User: The target is a VapC toxin family PIN domain ribonuclease from Streptomycetaceae.

Target sequence: MLADGADRFLIDASAAARVHRAAALEKWAPVLRQGRVGMCEATRVQLLRSARSADEYDRLADGFASLYGRYGVTEEAWTRARALQRNLVRAGCHRSAGVAGLLVAVTALDHRLTLLHYDRGFETIAQHTELKTRWLAEPGSLG

Starting minibinder: MSEEQKDTFLKLIPEFLGDMNIVDPFSKGELSEEEAEEAREFIKEYFAPKLEENGLSDSLLDLLDFFYKASNQ

Predicted starting complex, target first:
Amino acid sequence: MLADGADRFLIDASAAARVHRAAALEKWAPVLRQGRVGMCEATRVQLLRSARSADEYDRLADGFASLYGRYGVTEEAWTRARALQRNLVRAGCHRSAGVAGLLVAVTALDHRLTLLHYDRGFETIAQHTELKTRWLAEPGSLG
Amino acid sequence: MSEEQKDTFLKLIPEFLGDMNIVDPFSKGELSEEEAEEAREFIKEYFAPKLEENGLSDSLLDLLDFFYKASNQ
Repeated sequence: MLADGADRFLIDASAAARVHRAAALEKWAPVLRQGRVGMCEATRVQLLRSARSADEYDRLADGFASLYGRYGVTEEAWTRARALQRNLVRAGCHRSAGVAGLLVAVTALDHRLTLLHYDRGFETIAQHTELKTRWLAEPGSLG
Repeated sequence: MSEEQKDTFLKLIPEFLGDMNIVDPFSKGELSEEEAEEAREFIKEYFAPKLEENGLSDSLLDLLDFFYKASNQ
């Protein structure tokens, strides 16, 4: 089901690495085309580590910037990410999220975006927050 | 990118991946790793003018390659 015209999304690394797959692309291409998907700077840095040269790094960064809206990481996001992590520790599920995942989750919360992902850890985070989430595709269908 | 440019780019994704994936069976038994890399670079060079004629930045070629690598790690 496509989101209605009001929903805006923040894509994480797990979904960004899979959105090109046929079933996912068919579903999400209209939303991408409309400019309704952004990417957090934490996610951008996470994905750019795949680059094998400075030139490749720069061109790939430009490619992501052309496709996705940009969301920065604030000092408040770090504070909120630590608070979130502490709550996950209390709940016994802190290994569900790494640094980038925490930052992406709090960024989505701060901007009232729906987190577009392919990582069960974000569903765990959503159980403890008001985070809105959407699976890129049926869990397991893309590996 | 404009909405039309994004639409054009998104349609190039499966075309690019299809061409790159043709090389993969050859590399597993018939091509050295170096020869397979050269074939893939040729495909990338083939797609550069497709981006240009549609007003799309050359940097999108690196995004296409990212998608290919994400599928084949």

Advisor: All structures and binding outcomes here are computational predictions, not measurements.

User: The first trial changes binder Ala70 to Arg. The alanine, in helix 3, rests against target Ala17. What does this do to the strength of the complex?

Advisor: It is predicted to weaken it greatly compared with the starting design, our reference. The variant has no reliable bound position, probably because a long, charged side chain fits poorly where a methyl group sat.

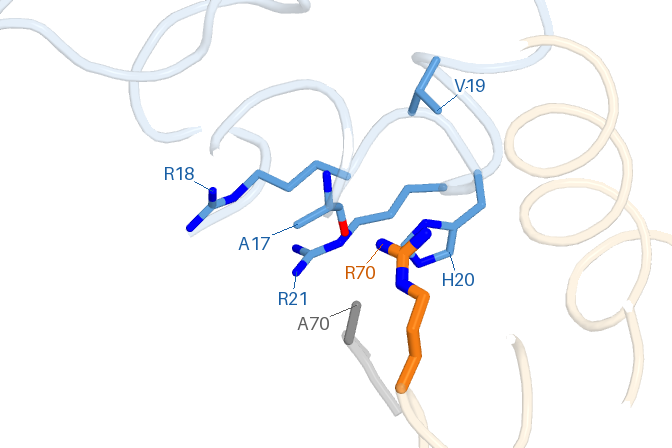
Ala70 to Arg is overlaid on the reference pose, with the old side chain gray, the new one orange, and target residues Ala17 through Arg21 blue. Only one of the repeated predictions is pictured each time, with dashes for its possible hydrogen bonds; the text counts only contacts that most of the models share.

User: Binder Phe67 lies against target Val19 and His20, with a backbone hydrogen bond to the histidine. Does Phe67 to Lys leave binding increased, decreased or unchanged?

Advisor: Sharply decreased, by prediction, and no convincing complex emerges. Lysine likely cannot replace the broad, flat ring that covers those target residues.

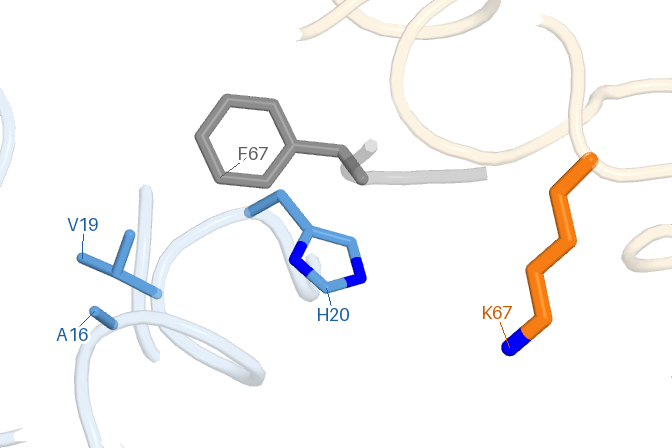
Phe67 to Lys is overlaid on the reference pose beside target Ala16, Val19 and His20.

User: In binder helix 1, Pro14 grazes target Leu25, and Leu17 meets target His20. With Pro14 to Val and Leu17 to Phe, would the binder hold on more firmly?

Advisor: No, it is expected to hold far less firmly, and its placement becomes uncertain. Replacing proline may reshape the helix, or the new ring may crowd target His20, but the trial cannot separate these effects.

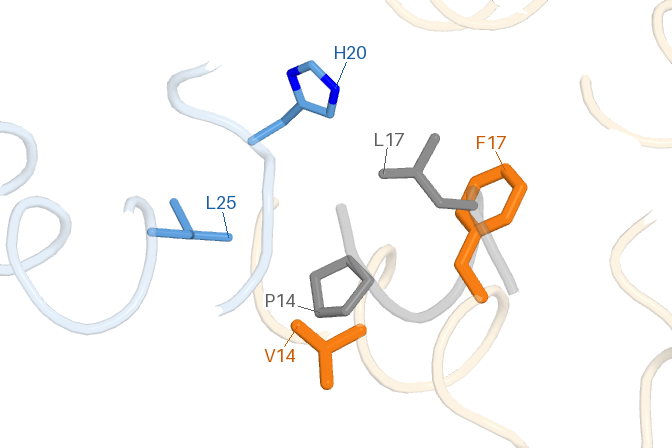
Pro14 to Val and Leu17 to Phe are superimposed on the reference pose near target His20 and Leu25.

User: Binder Leu10 nestles among target Ala29, Leu32 and Arg33, while binder Ile13 touches target His20 and Leu25. Are Leu10 to Trp and Ile13 to Ser worth making together?

Advisor: Probably not; binding is predicted to fall steeply, with no dependable pose. Tryptophan may be too bulky and serine too small and polar for this largely nonpolar patch. Either could be responsible.

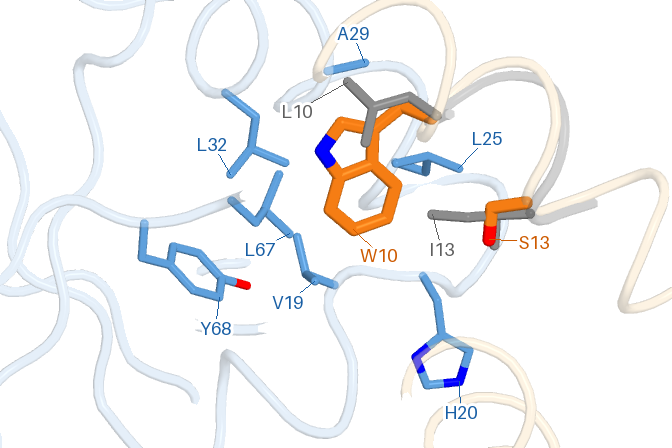
Leu10 to Trp and Ile13 to Ser are overlaid on the reference pose near target His20, Leu25, Ala29 and Leu32.

User: Binder Asp7 forms a salt bridge with target Arg33, and binder Leu17 contacts target His20. What do Asp7 to Trp and Leu17 to Asn do to the strength of the complex?

Advisor: They weaken it severely in the prediction, leaving the binding arrangement unresolved. The pair removes both a complementary charge and a nonpolar side chain, and either loss could matter.

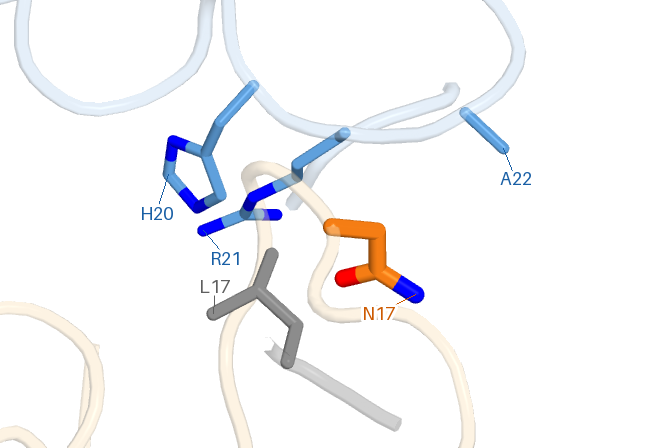
Leu17 to Asn is placed on the reference pose beside target His20, Arg21 and Ala22.

User: Binder Ser59 touches target Arg59. Binder Asp62 lies against target Arg59 and Leu60, forming a salt bridge with the arginine but sitting near the like charge of target Glu56. How would you classify binding after Ser59 to Tyr and Asp62 to Tyr?

Advisor: Predicted binding is greatly decreased, and no trustworthy contacts can be assigned. Two large rings about a helical turn apart may keep helix 3 from settling against the target.

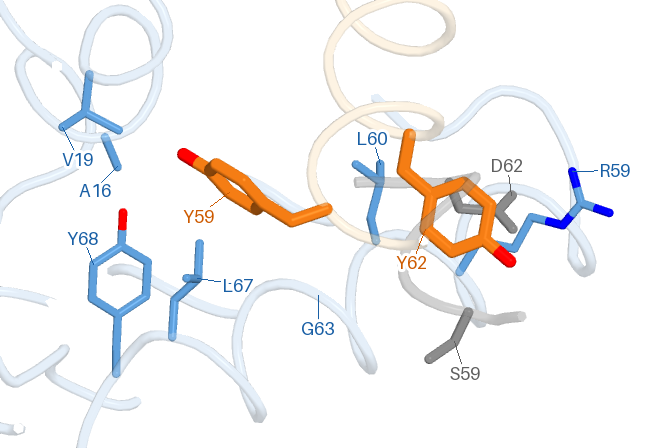
Ser59 to Tyr and Asp62 to Tyr appear with target residues including Arg59, Leu60 and Gly63.

User: Binder Leu60 only brushes target Gly63 and Ser66, and binder Ala70 meets target Ala17. Would Leu60 to Ile with Ala70 to Ile give a firmer hold?

Advisor: No, the computed hold is much weaker. Both isoleucines keep the old contacts, while binder Phe9 gains contact with target Leu67 and binder Ser59 with target Asp62. However, binder Asp62 and Leu63 lose target Leu60, and binder Phe66 loses target Ala17. Extra bulk at position 70 may shift helix 3, which would fit the arginine result, though the other substitution could contribute.

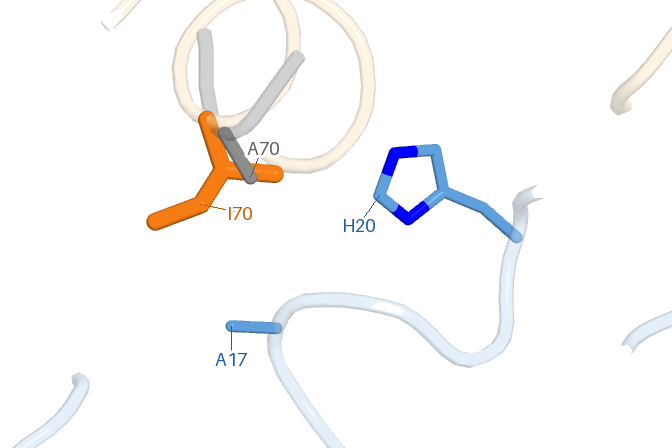
Ala70 to Ile is shown beside target Ala17 and His20.

User: Binder Met1 lies on target Ser66 and Leu67, and binder Leu10 on target Ala29, Leu32 and Arg33. Is Met1 to Leu with Leu10 to Ile worthwhile?

Advisor: Probably not; binding is predicted to fall. Binder Leu1 keeps target Ser66 but loses Leu67. Binder Ile10 retains the old partners and adds target Leu25, and binder Leu60 settles against target Gly63. The shorter reach at position 1 or the altered branching at position 10 may outweigh those additions.

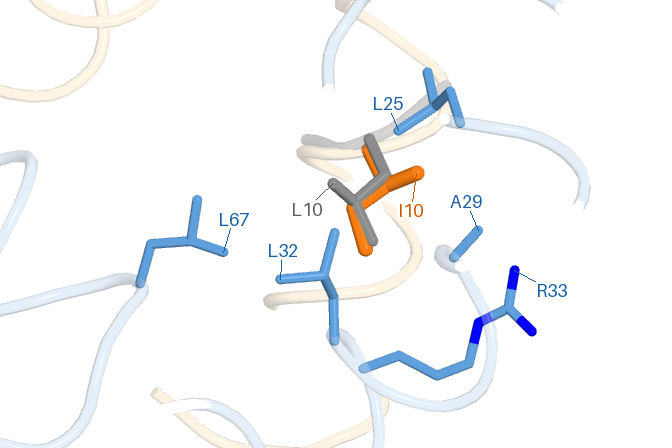
Leu10 to Ile is shown among target Leu25, Ala29, Leu32, Arg33 and Leu67.

User: Binder Lys6, in helix 1, leans on target Arg33. What does Lys6 to Asn do to the strength of the complex?

Advisor: It weakens the modelled complex greatly, and the binder has no well-defined placement. The old contact hardly explains so large an effect, although asparagine's poor fit in helices might contribute.

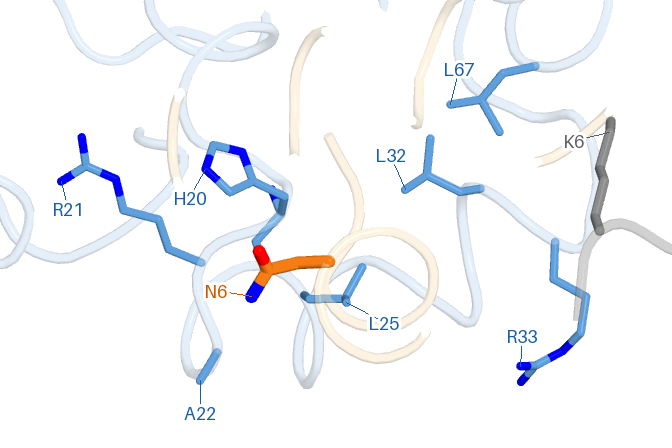
Lys6 to Asn is overlaid on the reference pose with target residues including Leu32, Arg33 and Leu67.

User: Binder Phe66 sits in a pocket of target Ala17, Leu47, Leu60 and Phe64. Is binding increased, decreased or unchanged by Phe66 to Tyr?

Advisor: Heavily decreased, according to the prediction, with no credible bound pose. Tyrosine adds only a hydroxyl, which suggests that this nonpolar pocket lacks either the room or a hydrogen-bond partner for it.

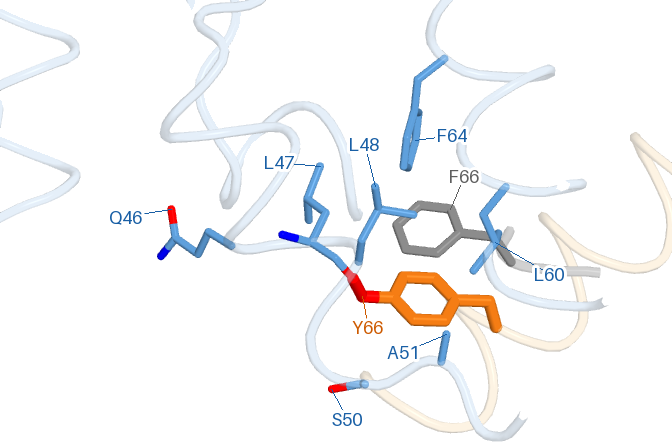
Phe66 to Tyr appears with target residues including Leu47, Ser50, Leu60 and Phe64.

User: Binder Asp62 contacts target Arg59 and Leu60, next to the pocket holding binder Phe66. Would Asp62 to Met with Phe66 to Ile make the binder hold more firmly?

Advisor: No, far less firmly in the prediction, and the new contacts cannot be read reliably. Isoleucine is nonpolar but may not fill the space the ring occupied. Methionine's share in the loss is unknown.

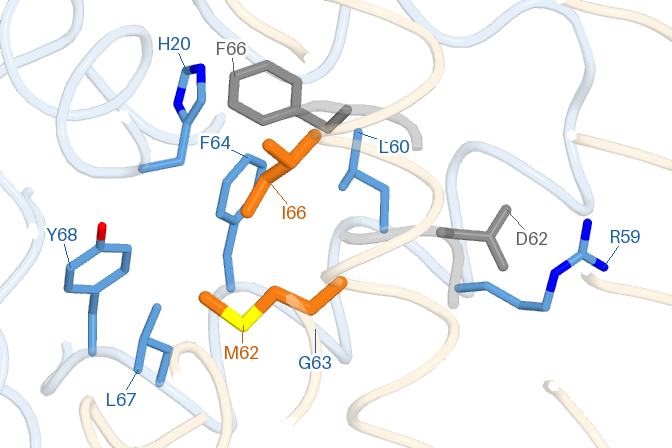
Asp62 to Met and Phe66 to Ile are superimposed on the reference pose near target Arg59, Leu60, Gly63 and Phe64.

User: Those same binder residues both touch target Leu60. What about Asp62 to Tyr with Phe66 to Asn: worth it?

Advisor: Probably not; a large drop in binding is expected, and the binder finds no clear position. A small polar amide seems ill suited to the hydrophobic pocket, though the tyrosine may also interfere.

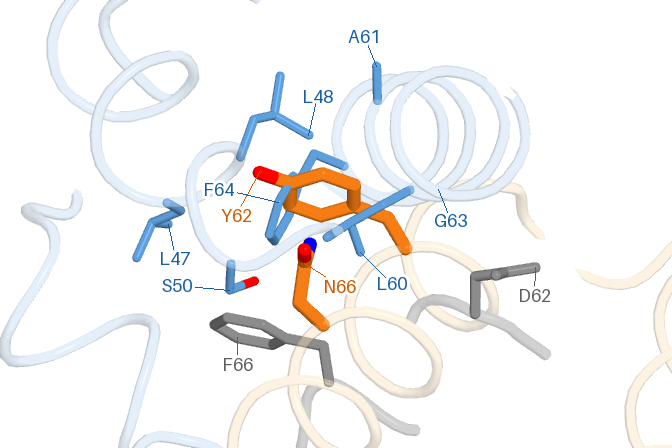
Asp62 to Tyr and Phe66 to Asn are overlaid on the reference pose near target Leu47, Leu60 and Phe64.

User: Binder Phe67 covers target Val19 and His20. What does Phe67 to Arg do to the strength of the complex?

Advisor: It is predicted to weaken it drastically, leaving the pose in doubt. Together with the lysine result, this suggests that the site prefers a nonpolar ring to a flexible, positively charged chain.

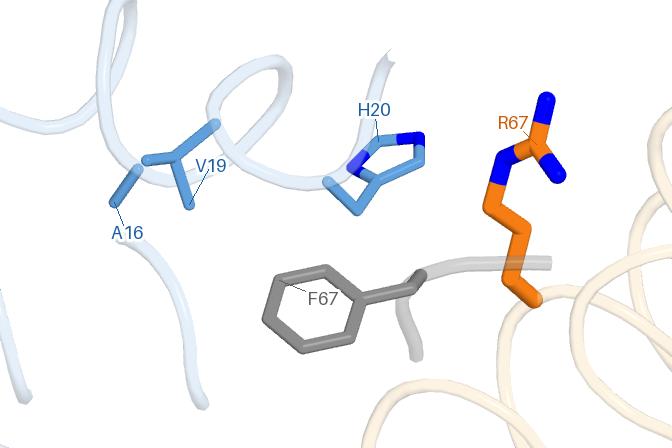
Phe67 to Arg is placed on the reference pose beside target Ala16, Val19 and His20.

User: Binder Asp62 has its salt bridge to target Arg59, touches target Leu60 and lies near target Glu56. How would you classify binding after Asp62 to Ala alone?

Advisor: Increased, by prediction, so this variant becomes the reference. Alanine still rests against target Arg59 and Leu60, while both the salt bridge and the like-charge pairing with Glu56 disappear. Relief of that repulsion, perhaps helped by alanine's preference for helices, seems to outweigh the lost bridge. The earlier tyrosine and methionine also removed the charge, but were bulkier and came with other substitutions.

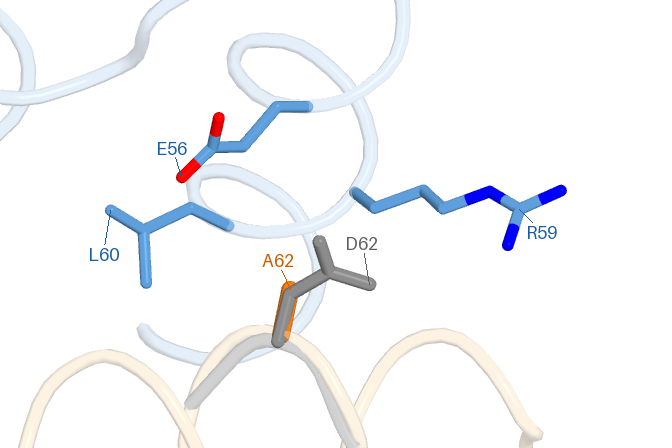
Asp62 to Ala is shown with target Glu56, Arg59 and Leu60.

User: In this reference, binder Glu3 touches target Arg33, and binder Lys44, in helix 2, has no consistent target partner. Would Glu3 to Leu with Lys44 to His tighten the hold?

Advisor: No, the hold is predicted to loosen. Binder Leu3 still touches target Arg33, and binder His44 makes no lasting contact, so the contacts do not explain the decline.

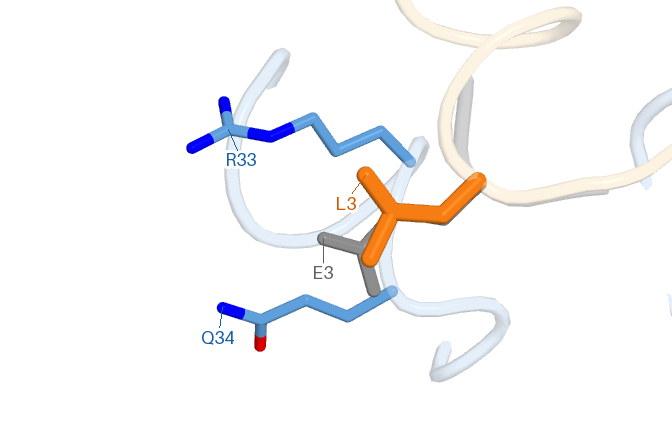
Glu3 to Leu is shown beside target Arg33 and Gln34.

User: Binder Lys6 rests on target Arg33. Is Lys6 to Ser worth making?

Advisor: Not for binding; little change is expected, and the reference keeps its lysine. Serine maintains the contact with target Arg33. Lysine's length and charge therefore seem dispensable, and the earlier loss may be specific to asparagine, although that trial used a different reference.

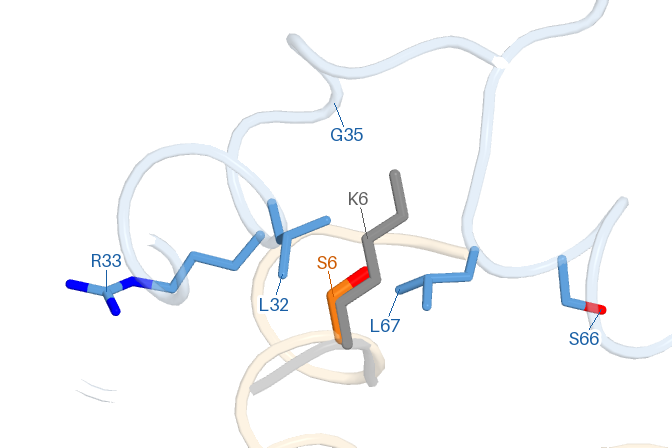
Lys6 to Ser appears with target residues including Leu32, Arg33 and Gly35.

User: Binder Leu10 meets target Ala29, Leu32 and Arg33, and binder Phe66 meets target Ala17, Leu47, Leu60 and Phe64. What do Leu10 to Val and Phe66 to Leu do to the strength of the complex?

Advisor: They greatly reduce its computed strength, and no reliable arrangement emerges. Both side chains stay hydrophobic but shrink, so one or both sites may be underfilled.

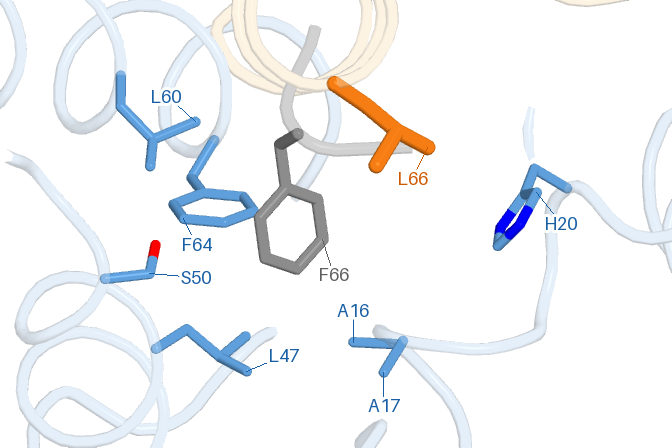
Phe66 to Leu is overlaid on the reference pose near target Ala17, Leu47, Leu60 and Phe64.

User: Starting from those same contacts, is binding increased, decreased or unchanged by Leu10 to Phe with Phe66 to Leu?

Advisor: Strongly decreased in the prediction. Binder Phe10 keeps the old partners and reaches target Leu25 and Leu67, and binder Lys6 gains a hydrogen bond to the backbone of target Leu32. Binder Leu66, however, touches only target Leu60 and Phe64, losing Ala17 and Leu47. Added contact along helix 1 apparently cannot make up for a partly empty pocket, though neither substitution is tested alone.

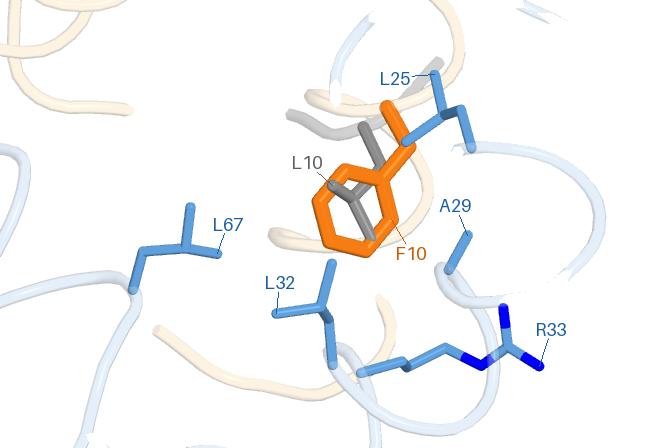
Leu10 to Phe is shown among target Leu25, Ala29, Leu32, Arg33 and Leu67.

User: Binder Ser59 touches target Arg59, and binder Lys69 forms a salt bridge with target Glu56 near the like charge of target Arg52. With Ser59 to Asn and Lys69 to Arg, would the binder hold on more firmly?

Advisor: Yes, it is predicted to hold more firmly, and both substitutions enter the reference. Binder Asn59 lies against target Arg59 and Asp62 and forms hydrogen bonds with them. Binder Arg69 keeps the salt bridge, adds a hydrogen bond to the backbone of target Ser50, and rests against target Arg52 despite their shared charge. The amide and guanidinium groups probably suit this polar stretch by reaching further hydrogen-bond partners, but the gain cannot be assigned to either alone.

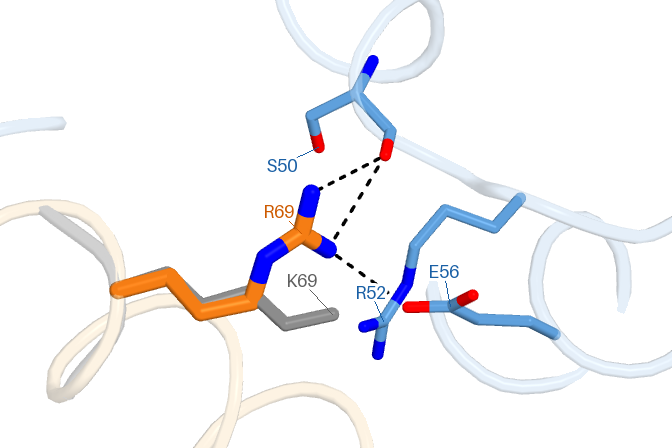
Lys69 to Arg is shown with target Ser50, Arg52 and Glu56.

User: Which design comes out best overall?

Advisor: The one carrying Ser59 to Asn, Asp62 to Ala and Lys69 to Arg, all in helix 3. It is predicted to bind better than the starting design, with a confidently modelled interface.

Final sequence: MSEEQKDTFLKLIPEFLGDMNIVDPFSKGELSEEEAEEAREFIKEYFAPKLEENGLSDNLLALLDFFYRASNQ

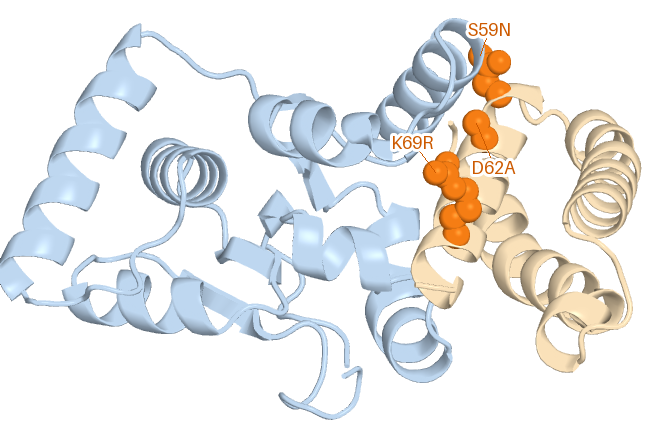
The whole final complex shows the target in pale blue and the binder in pale orange, with side chains that differ from the start as orange spheres.

User: What does this target want from a binder?

Advisor: The predictions favor a closely fitted hydrophobic face on helix 3. Binder Phe66 fills the pocket of target Ala17, Leu47, Leu60 and Phe64, binder Phe67 covers target Val19 and His20, and a small alanine at binder position 70 fits against target Ala17. Binder Leu63 also belongs to this face, and binder Ser71 forms a hydrogen bond with target His20, though neither is varied.

On helix 1, they favor keeping binder Leu10, Ile13 and Leu17 as nonpolar contacts and binder Asp7 opposite target Arg33, with the caution that this evidence comes from paired substitutions. Around the core, they favor a small, neutral residue at binder position 62, together with the hydrogen-bonding pair Asn59 and Arg69. In the final model, binder Asp58 and Asp65 also form salt bridges with target Arg59 and Arg52, respectively.

On the binder, the predictions argue against asparagine at position 6, aspartate at 62, a positive charge at 67 and bulk at 70. At position 66 they favor keeping phenylalanine, since tyrosine alone and every combination with a smaller residue there sharply lower predicted binding.